Fitting a minibinder helix to a Pleurocapsales protein

The starting design is a 63-residue minibinder that lays its second helix across a putative nucleic-acid-binding protein from Pleurocapsales.

The target sequence: MIGLDTNVVVRYLTRDDETQWQKAVDLINQSESCFLCNVVLCEIFWVLKGKPYRYSQTEIMETLELMLQSPKFDFENRSIAYQAIAATKQGKADFADYLIGTVNHHHGATHTVTFDRKLKNVKRFTVLD

The starting binder: SKEEIKRQLRILFERNSKALAKLEEKEKELKATGASEKEIKFARMHINIFRVAVHYFSKKLKQ

Predicted structure:
């Protein structure tokens, strides 16, 4: 099992650079499995949402969900990632916000406090006005 | 059992291969209808994911 940095995953997904894409695909295919930590998942979201890609939140969540279903990829916790993806699809905040809330709850937090009003009325979040 | 594991691998291989073929057909349709570069690249991202999955199951079935 090897770990992948965000840049390798982005080259694999986007194929913007043909040489680096081929190197990434060959590496992934040769490996038994590839590990993607929660930080990498958040960075993939931000990279794909930002310039030059500008994918929608829904498009990015669909892409991450497919990666979670793949036997080639391993994660910190698939259940946490799926829950964060589901919450992101239904909300207006960024994937990282929902992932923070899900991880906090997994570790025994009763709720997550935030200043971000996009998280008002989201389960297990409290907006501090 | 090994027989049950191979049966499950064949099911997953066939499912992922069918999904890949459907996405490849979608990419061809997008190109033919003059879809945006962004739409074509989005389909390619999902194609990349399924190609790796198909390769994985194919390799496991040979073992």
């Amino acid at each position: 099992m090897i770990g992948l940095d965000t840049n390798v995953v982005v080259r694999y997904l986007t194929r913007d650079d043909e040489t680096q894409w081929q190197k990434a695909v060959d590496l992934i295919n040769q490996s038994e499995s590839c590990f993607l930590c929660n930080v990498v998942l958040c960075e993939i979201f931000w990279v794909l949402k930002g310039k030059p890609y500008r994918y929608s939140q829904t498009e990015i969540m669909e892409t991450l969900e497919l990666m979670l279903q793949s036997p080639k990829f391993d994660f910190e916790n698939r259940s946490i990632a799926y829950q964060a993806i589901a919450a992101t699809k239904q909300g207006k905040a960024d994937f990282a916000d929902y992932l923070i809330g899900t991880v906090n709850h997994h570790h025994g937090a009763t709720h997550t406090v935030t200043f971000d009003r996009k998280l008002k009325n989201v389960k297990r979040f409290t907006v501090l006005d | 059992s090994k027989e049950e594991i191979k049966r499950q691998l064949r099911i997953l291989f066939e499912r992922n291969s069918k999904a890949l073929a459907k996405l490849e057909e979608k990419e061809k349709e997008l190109k033919a209808t003059g879809a945006s570069e962004k739409e074509i690249k989005f389909a390619r991202m999902h194609i990349n994911i399924f190609r790796v999955a198909v390769h994985y199951f194919s390799k496991k079935l040979k073992q």

In the middle of that helix, the binder's Met45 and Ile49 meet a hydrophobic patch around target Leu13. Toward one end, binder Lys38 and Phe42 rest on target Tyr55, and toward the other the helix passes target Pro71. All structures and binding effects here are computed predictions, not experimental findings.

Each step makes substitutions in the baseline, the best binder so far, and only improvements are carried forward.

Phe57 rests on target Pro71. Could Phe57Tyr give the binder a tighter hold? Yes, the predicted hold is tighter, and Tyr57 joins the baseline. The ring stays on the proline, and binder Ala53 now touches it too, so the gain may come from a closer fit against this loop.

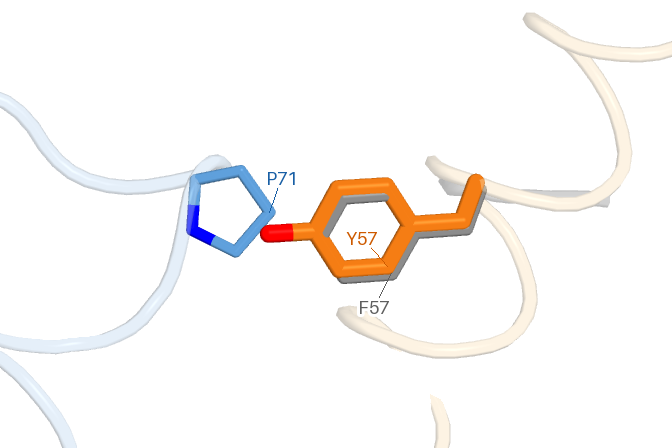
Phe57Tyr beside target Pro71, with the old side chain gray, the new one orange and target residues blue. Each close-up shows one of several predicted models, with close polar atoms joined by dashes; a bond that most other predictions lack is treated as absent in the text.

Lys38 hydrogen-bonds to the backbone of target Arg54 and leans on target Tyr55, while Arg51 sits near the like-charged target Arg15. Is the Lys38Glu, Arg51Met variant the better binder? No, it is predicted to be comparable. Glu38 loses the bond and only grazes the tyrosine, while Met51 removes the repulsion and meets target Trp21 and Val25. A loss and a gain may be cancelling.

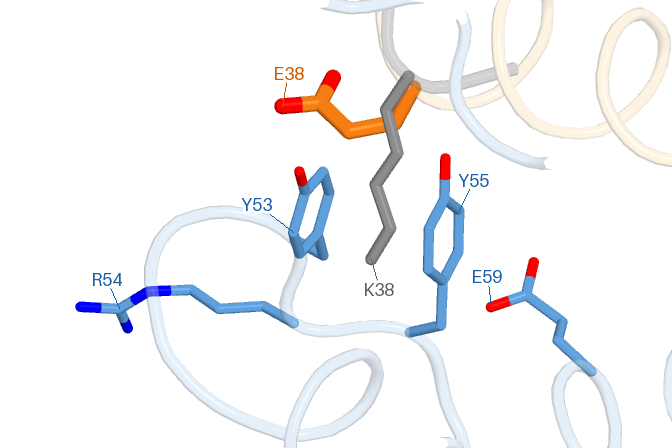
Lys38Glu with target Tyr53, Arg54, Tyr55 and Glu59.

Val52 nestles against target Tyr12, Ile28 and Lys72. Does Val52Tyr bring stronger binding than the baseline? No, predicted binding weakens sharply. The binder can no longer be placed reliably, perhaps because there is no room for so large a ring.

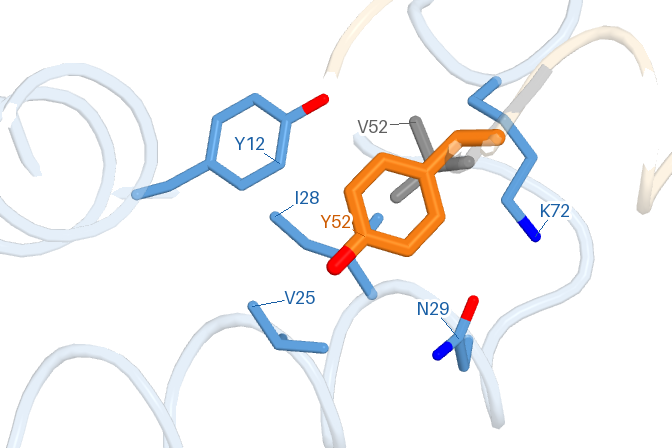
Val52Tyr among target Tyr12, Ile28, Asn29 and Lys72.

Ile49 touches target Leu13, Leu66 and Met67, and its backbone hydrogen-bonds to target Tyr12. Lys60 forms a salt bridge with target Glu32. Does Ile49Leu with Lys60Pro help, hurt or do neither? It is predicted to hurt badly. Leu49 keeps the hydrophobic contacts, but the backbone bond and salt bridge go, as does binder Asn48's bond to target Leu13. Proline may also distort the helix, though neither substitution can be blamed alone.

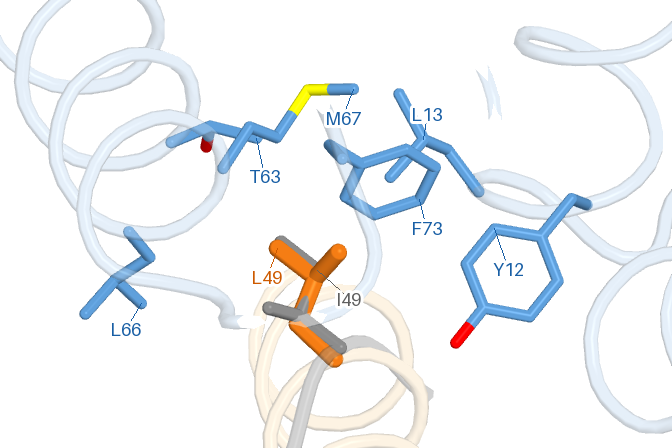
Ile49Leu facing target Tyr12, Leu13, Leu66 and Met67.

Tyr56 lies against target Pro71. Does Tyr56His improve or worsen binding? Neither, as the modelled effect is neutral. His56 touches target Pro71 and Lys72, suggesting that a smaller ring can do the same job.

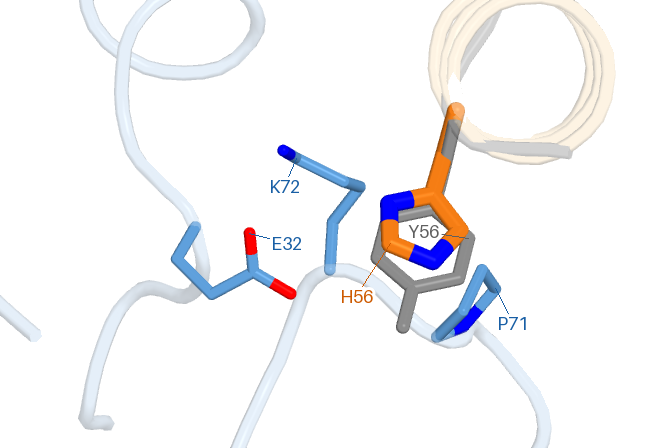
Tyr56His near target Glu32, Pro71 and Lys72.

Asn48 hydrogen-bonds to the backbone of target Tyr12 and Leu13 and rests against target Tyr12 and Trp21. Does Asn48His make a better, worse or equivalent binder? An equivalent one, by prediction. His48 loses those bonds but keeps both aromatic neighbours and the bond from its own backbone to target Tyr12. Asparagine's side-chain bonds therefore seem dispensable.

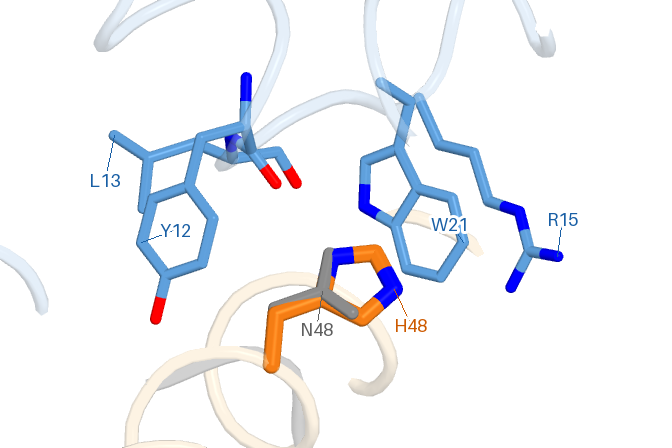
Asn48His with target Tyr12, Leu13, Arg15 and Trp21.

Ala53 touches target Pro71. Could Ala53Ser tighten the hold? No, the computed hold stays similar. Ser53 keeps that contact and adds a hydrogen bond to target Ser70, which may only repay the cost of taking its hydroxyl out of water.

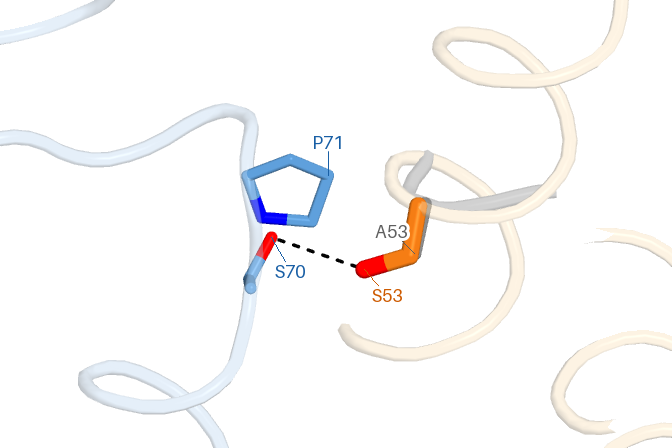
Ala53Ser next to target Ser70 and Pro71.

Tyr57 sits on target Pro71, and Lys59 just brushes target Asn29. Is the Tyr57Pro, Lys59Leu variant predicted to bind better? No, far worse. No dependable bound arrangement emerges. Proline removes the ring and tends to break helices, making it the likelier cause, but neither substitution is tested alone.

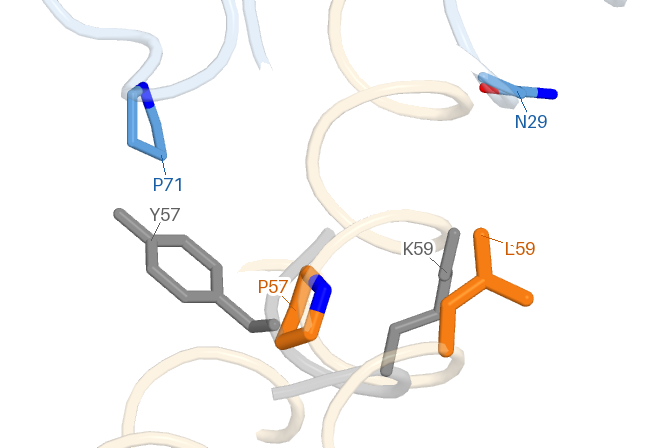
Tyr57Pro and Lys59Leu with target Asn29 and Pro71.

Phe42 lies against target Tyr55 and Glu59. Does Phe42Ala strengthen binding over the baseline? No, modelled binding is much weaker. Ala42 hardly reaches either residue. Binder Lys41 also loses its salt bridge to target Asp16, and binder His46 its packing against target Thr63. The large ring probably seats this end of the helix.

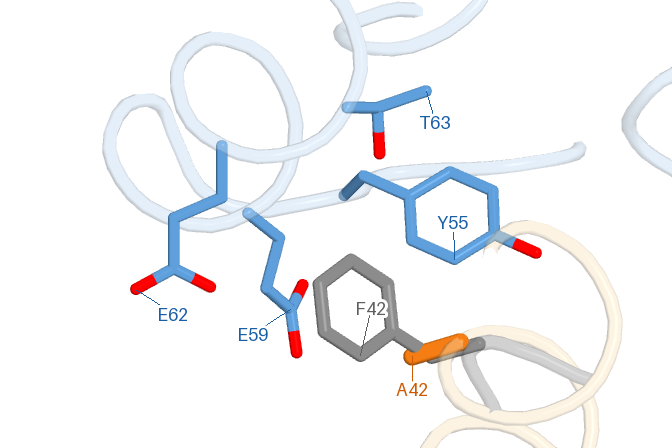
Phe42Ala opposite target Tyr55, Glu59, Glu62 and Thr63.

Phe50 leans on target Leu66. Is Phe50Met helpful, harmful or neutral? Neutral, in the prediction. Met50 makes only glancing contact with the leucine, so this packing seems to contribute little.

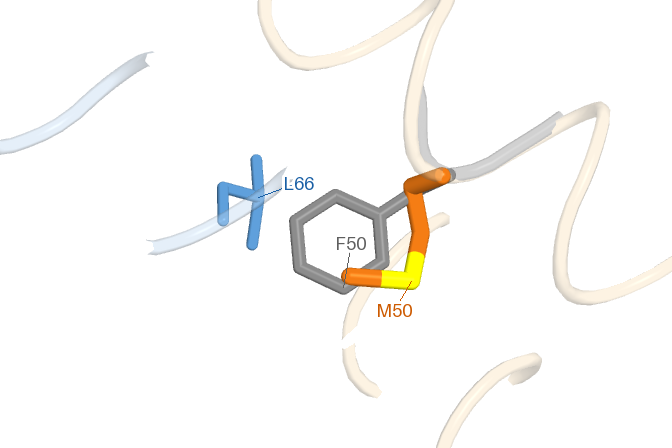
Phe50Met beside target Leu66.

Asn48 bonds to the backbone of target Tyr12 and Leu13, and one turn along, Val52 meets target Tyr12, Ile28 and Lys72. Does Asn48Val with Val52Gly improve or worsen binding? It improves predicted binding, and both substitutions enter the baseline. Val48 presses against target Tyr12 and Leu13 and keeps its own backbone bond, while Gly52 scarcely touches the target. Binder Arg51 no longer sits close to target Arg15, although binder Lys41's salt bridge and Ile49's backbone bond are lost. Valine may suit the hydrophobic patch while glycine lets the helix settle, but the credit belongs to the pair.

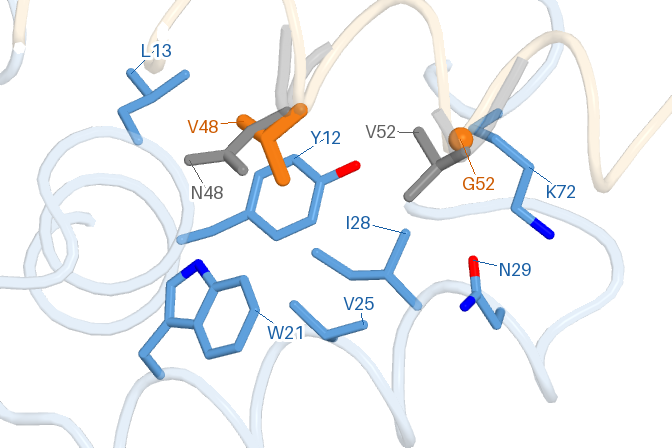
Asn48Val and Val52Gly with target Tyr12, Leu13, Trp21, Ile28 and Lys72.

Val48 now rests on target Tyr12 and Leu13. Is the Val48Leu binder better, worse or equivalent? Worse, as modelled. The longer side chain keeps target Tyr12 but trades target Leu13 for target Trp21 and Val25. Shape appears to matter here beyond hydrophobicity alone.

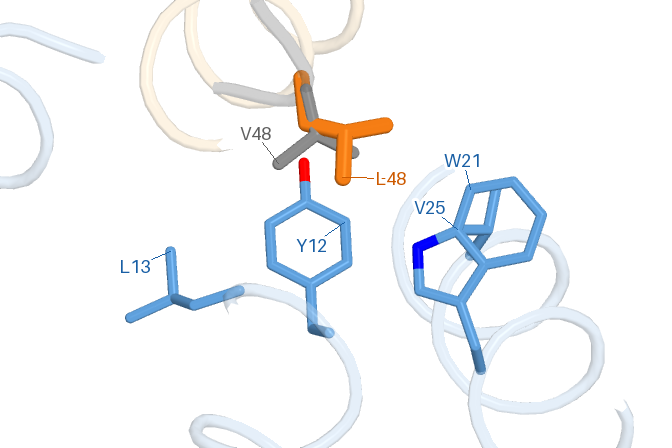
Val48Leu among target Tyr12, Leu13, Trp21 and Val25.

Lys38 still bonds to the backbone of target Arg54 and lies along target Tyr55. Could Lys38Thr give a tighter hold? No, a looser one is predicted. Thr38 keeps the tyrosine contact but seems too short to make the bond. That fits the idea that Met51 offset a loss from Glu38 earlier.

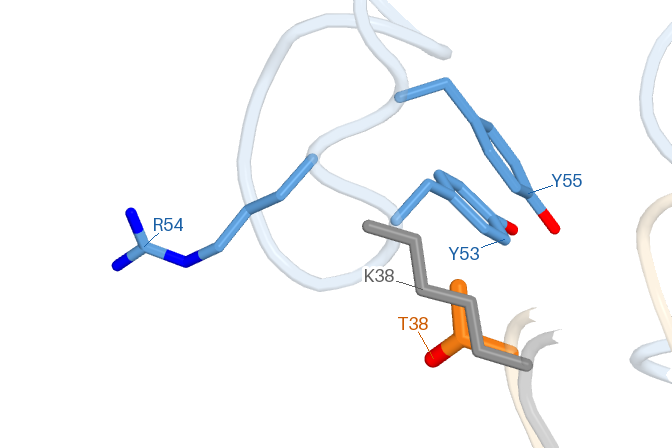
Lys38Thr by target Tyr53, Arg54 and Tyr55.

Tyr56 contacts target Pro71 and Lys72, while Lys59 skims target Asn29 and Gln30. Is the Tyr56His, Lys59Arg variant the better binder? No, the prediction is comparable. His56 keeps both contacts, and Arg59 adds a hydrogen bond to the backbone of target Asn29, perhaps too exposed to count for much.

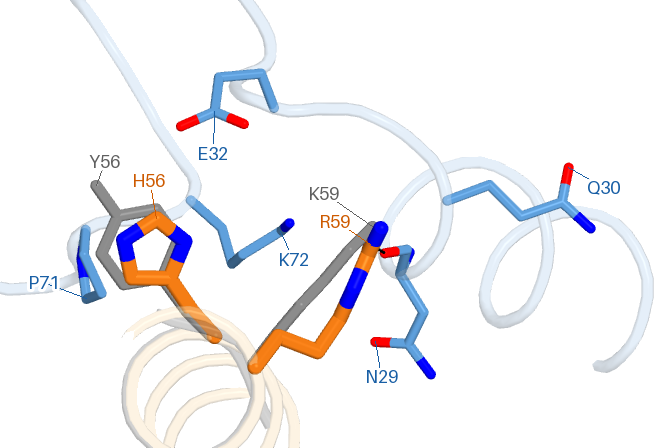
Tyr56His and Lys59Arg with target Asn29, Gln30, Pro71 and Lys72.

Phe50 touches target Leu66, and Lys62 has no lasting partner on the target. Does Phe50Tyr with Lys62Ala bring stronger binding? No, computed binding matches the baseline. Tyr50 keeps the leucine contact, Ala62 stays unengaged, and binder His46 picks up target Glu62. The interface probably changes too little to matter.

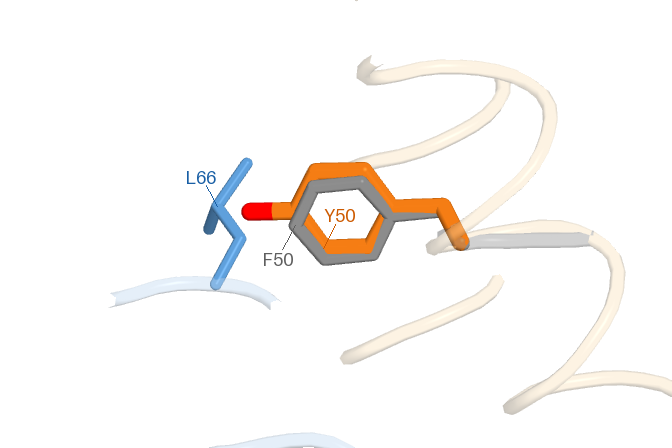
Phe50Tyr against target Leu66.

Ala53 sits against target Pro71, and Lys60 pairs with target Glu32. Does Ala53Phe with Lys60Arg help, hurt or do neither? It hurts predicted binding. Phe53 spreads over target Gln69, Ser70 and Pro71, but Arg60 drops the salt bridge, and binder Arg51 is again near target Arg15. The bulky ring may shift the helix, or the lost charge pair may be responsible.

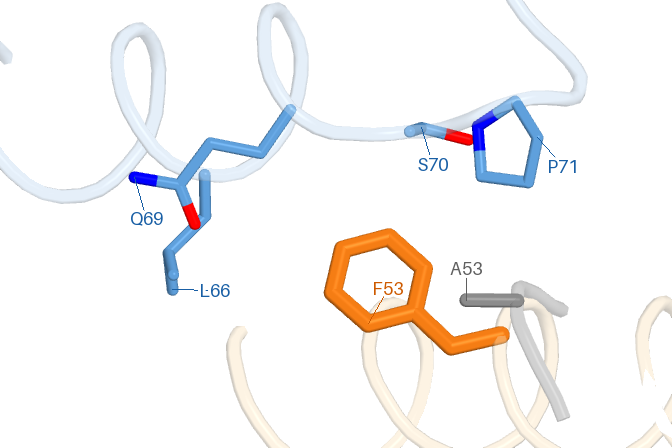
Ala53Phe with target Leu66, Gln69, Ser70 and Pro71.

Phe50 rests on target Leu66, and Tyr56 on target Pro71 and Lys72. Does combining Phe50Tyr and Tyr56His improve or worsen binding? Neither, since the prediction looks neutral. Both new rings keep the same partners, which suggests again that these positions tolerate similar side chains.

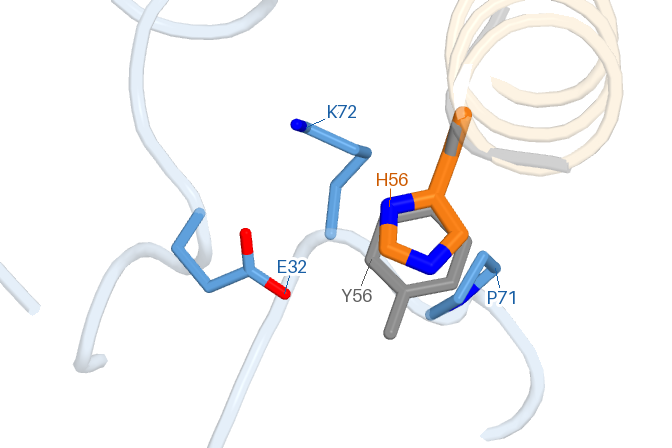
Tyr56His alongside target Glu32, Pro71 and Lys72.

His55 lies against target Asn29. Does His55Ile make a better, worse or equivalent binder? It is modelled as equivalent. Ile55 touches the same asparagine, and binder Lys59 gains a hydrogen bond to that residue's backbone. Simple packing seems to be enough here.

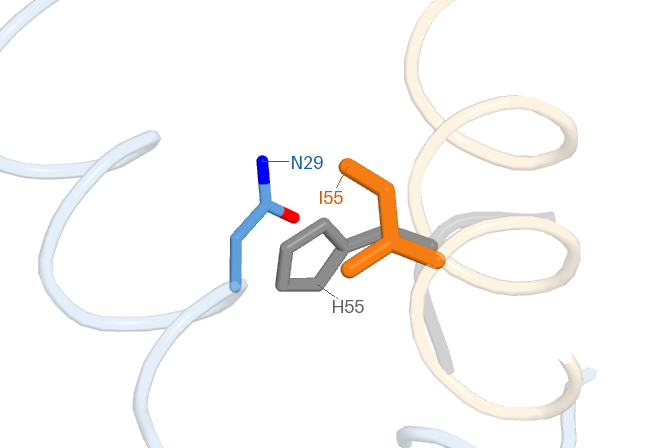
His55Ile beside target Asn29.

The best design carries Asn48Val, Val52Gly and Phe57Tyr. It is predicted to bind far better than the start, with a confidently modelled interface.

Its sequence: SKEEIKRQLRILFERNSKALAKLEEKEKELKATGASEKEIKFARMHIVIFRGAVHYYSKKLKQ

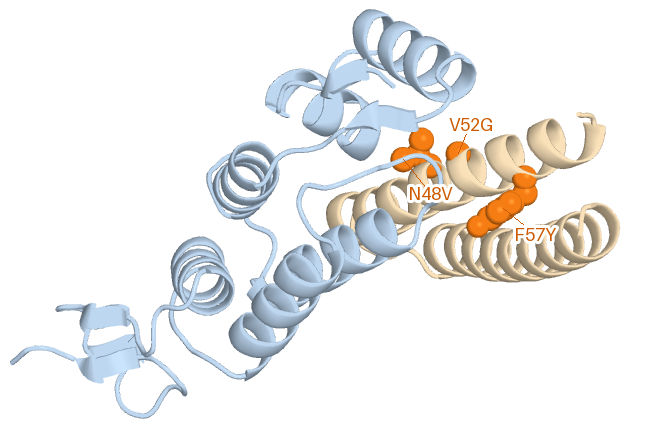
The whole final complex, with the target pale blue, the binder pale orange and the side chains that differ from the start as orange spheres.

The predictions favor an unbroken helix with a hydrophobic middle. Binder Met45, His46 and Ile49 cover target Leu13, Thr63, Leu66 and Met67, though none is tested alone. Beside them, the favored pairing is a compact valine at binder position 48 with glycine at 52. One end of the helix wants a large ring at 42 against target Tyr55, and a long hydrogen-bond donor at 38 to reach the backbone of target Arg54. The other does best with tyrosine at 57 on target Pro71, and probably with a small residue at 53 and lysine at 60 facing target Glu32.

Binder positions 50, 55 and 56 tolerate the replacements tried, and extra hydrogen bonds from 53 or 59 bring no clear predicted gain. The predictions argue against a bulky ring at 52, leucine in place of valine at 48, and short side chains at 38 or 42. Proline in the binding helix is also best avoided, since both variants containing it are predicted to bind far worse.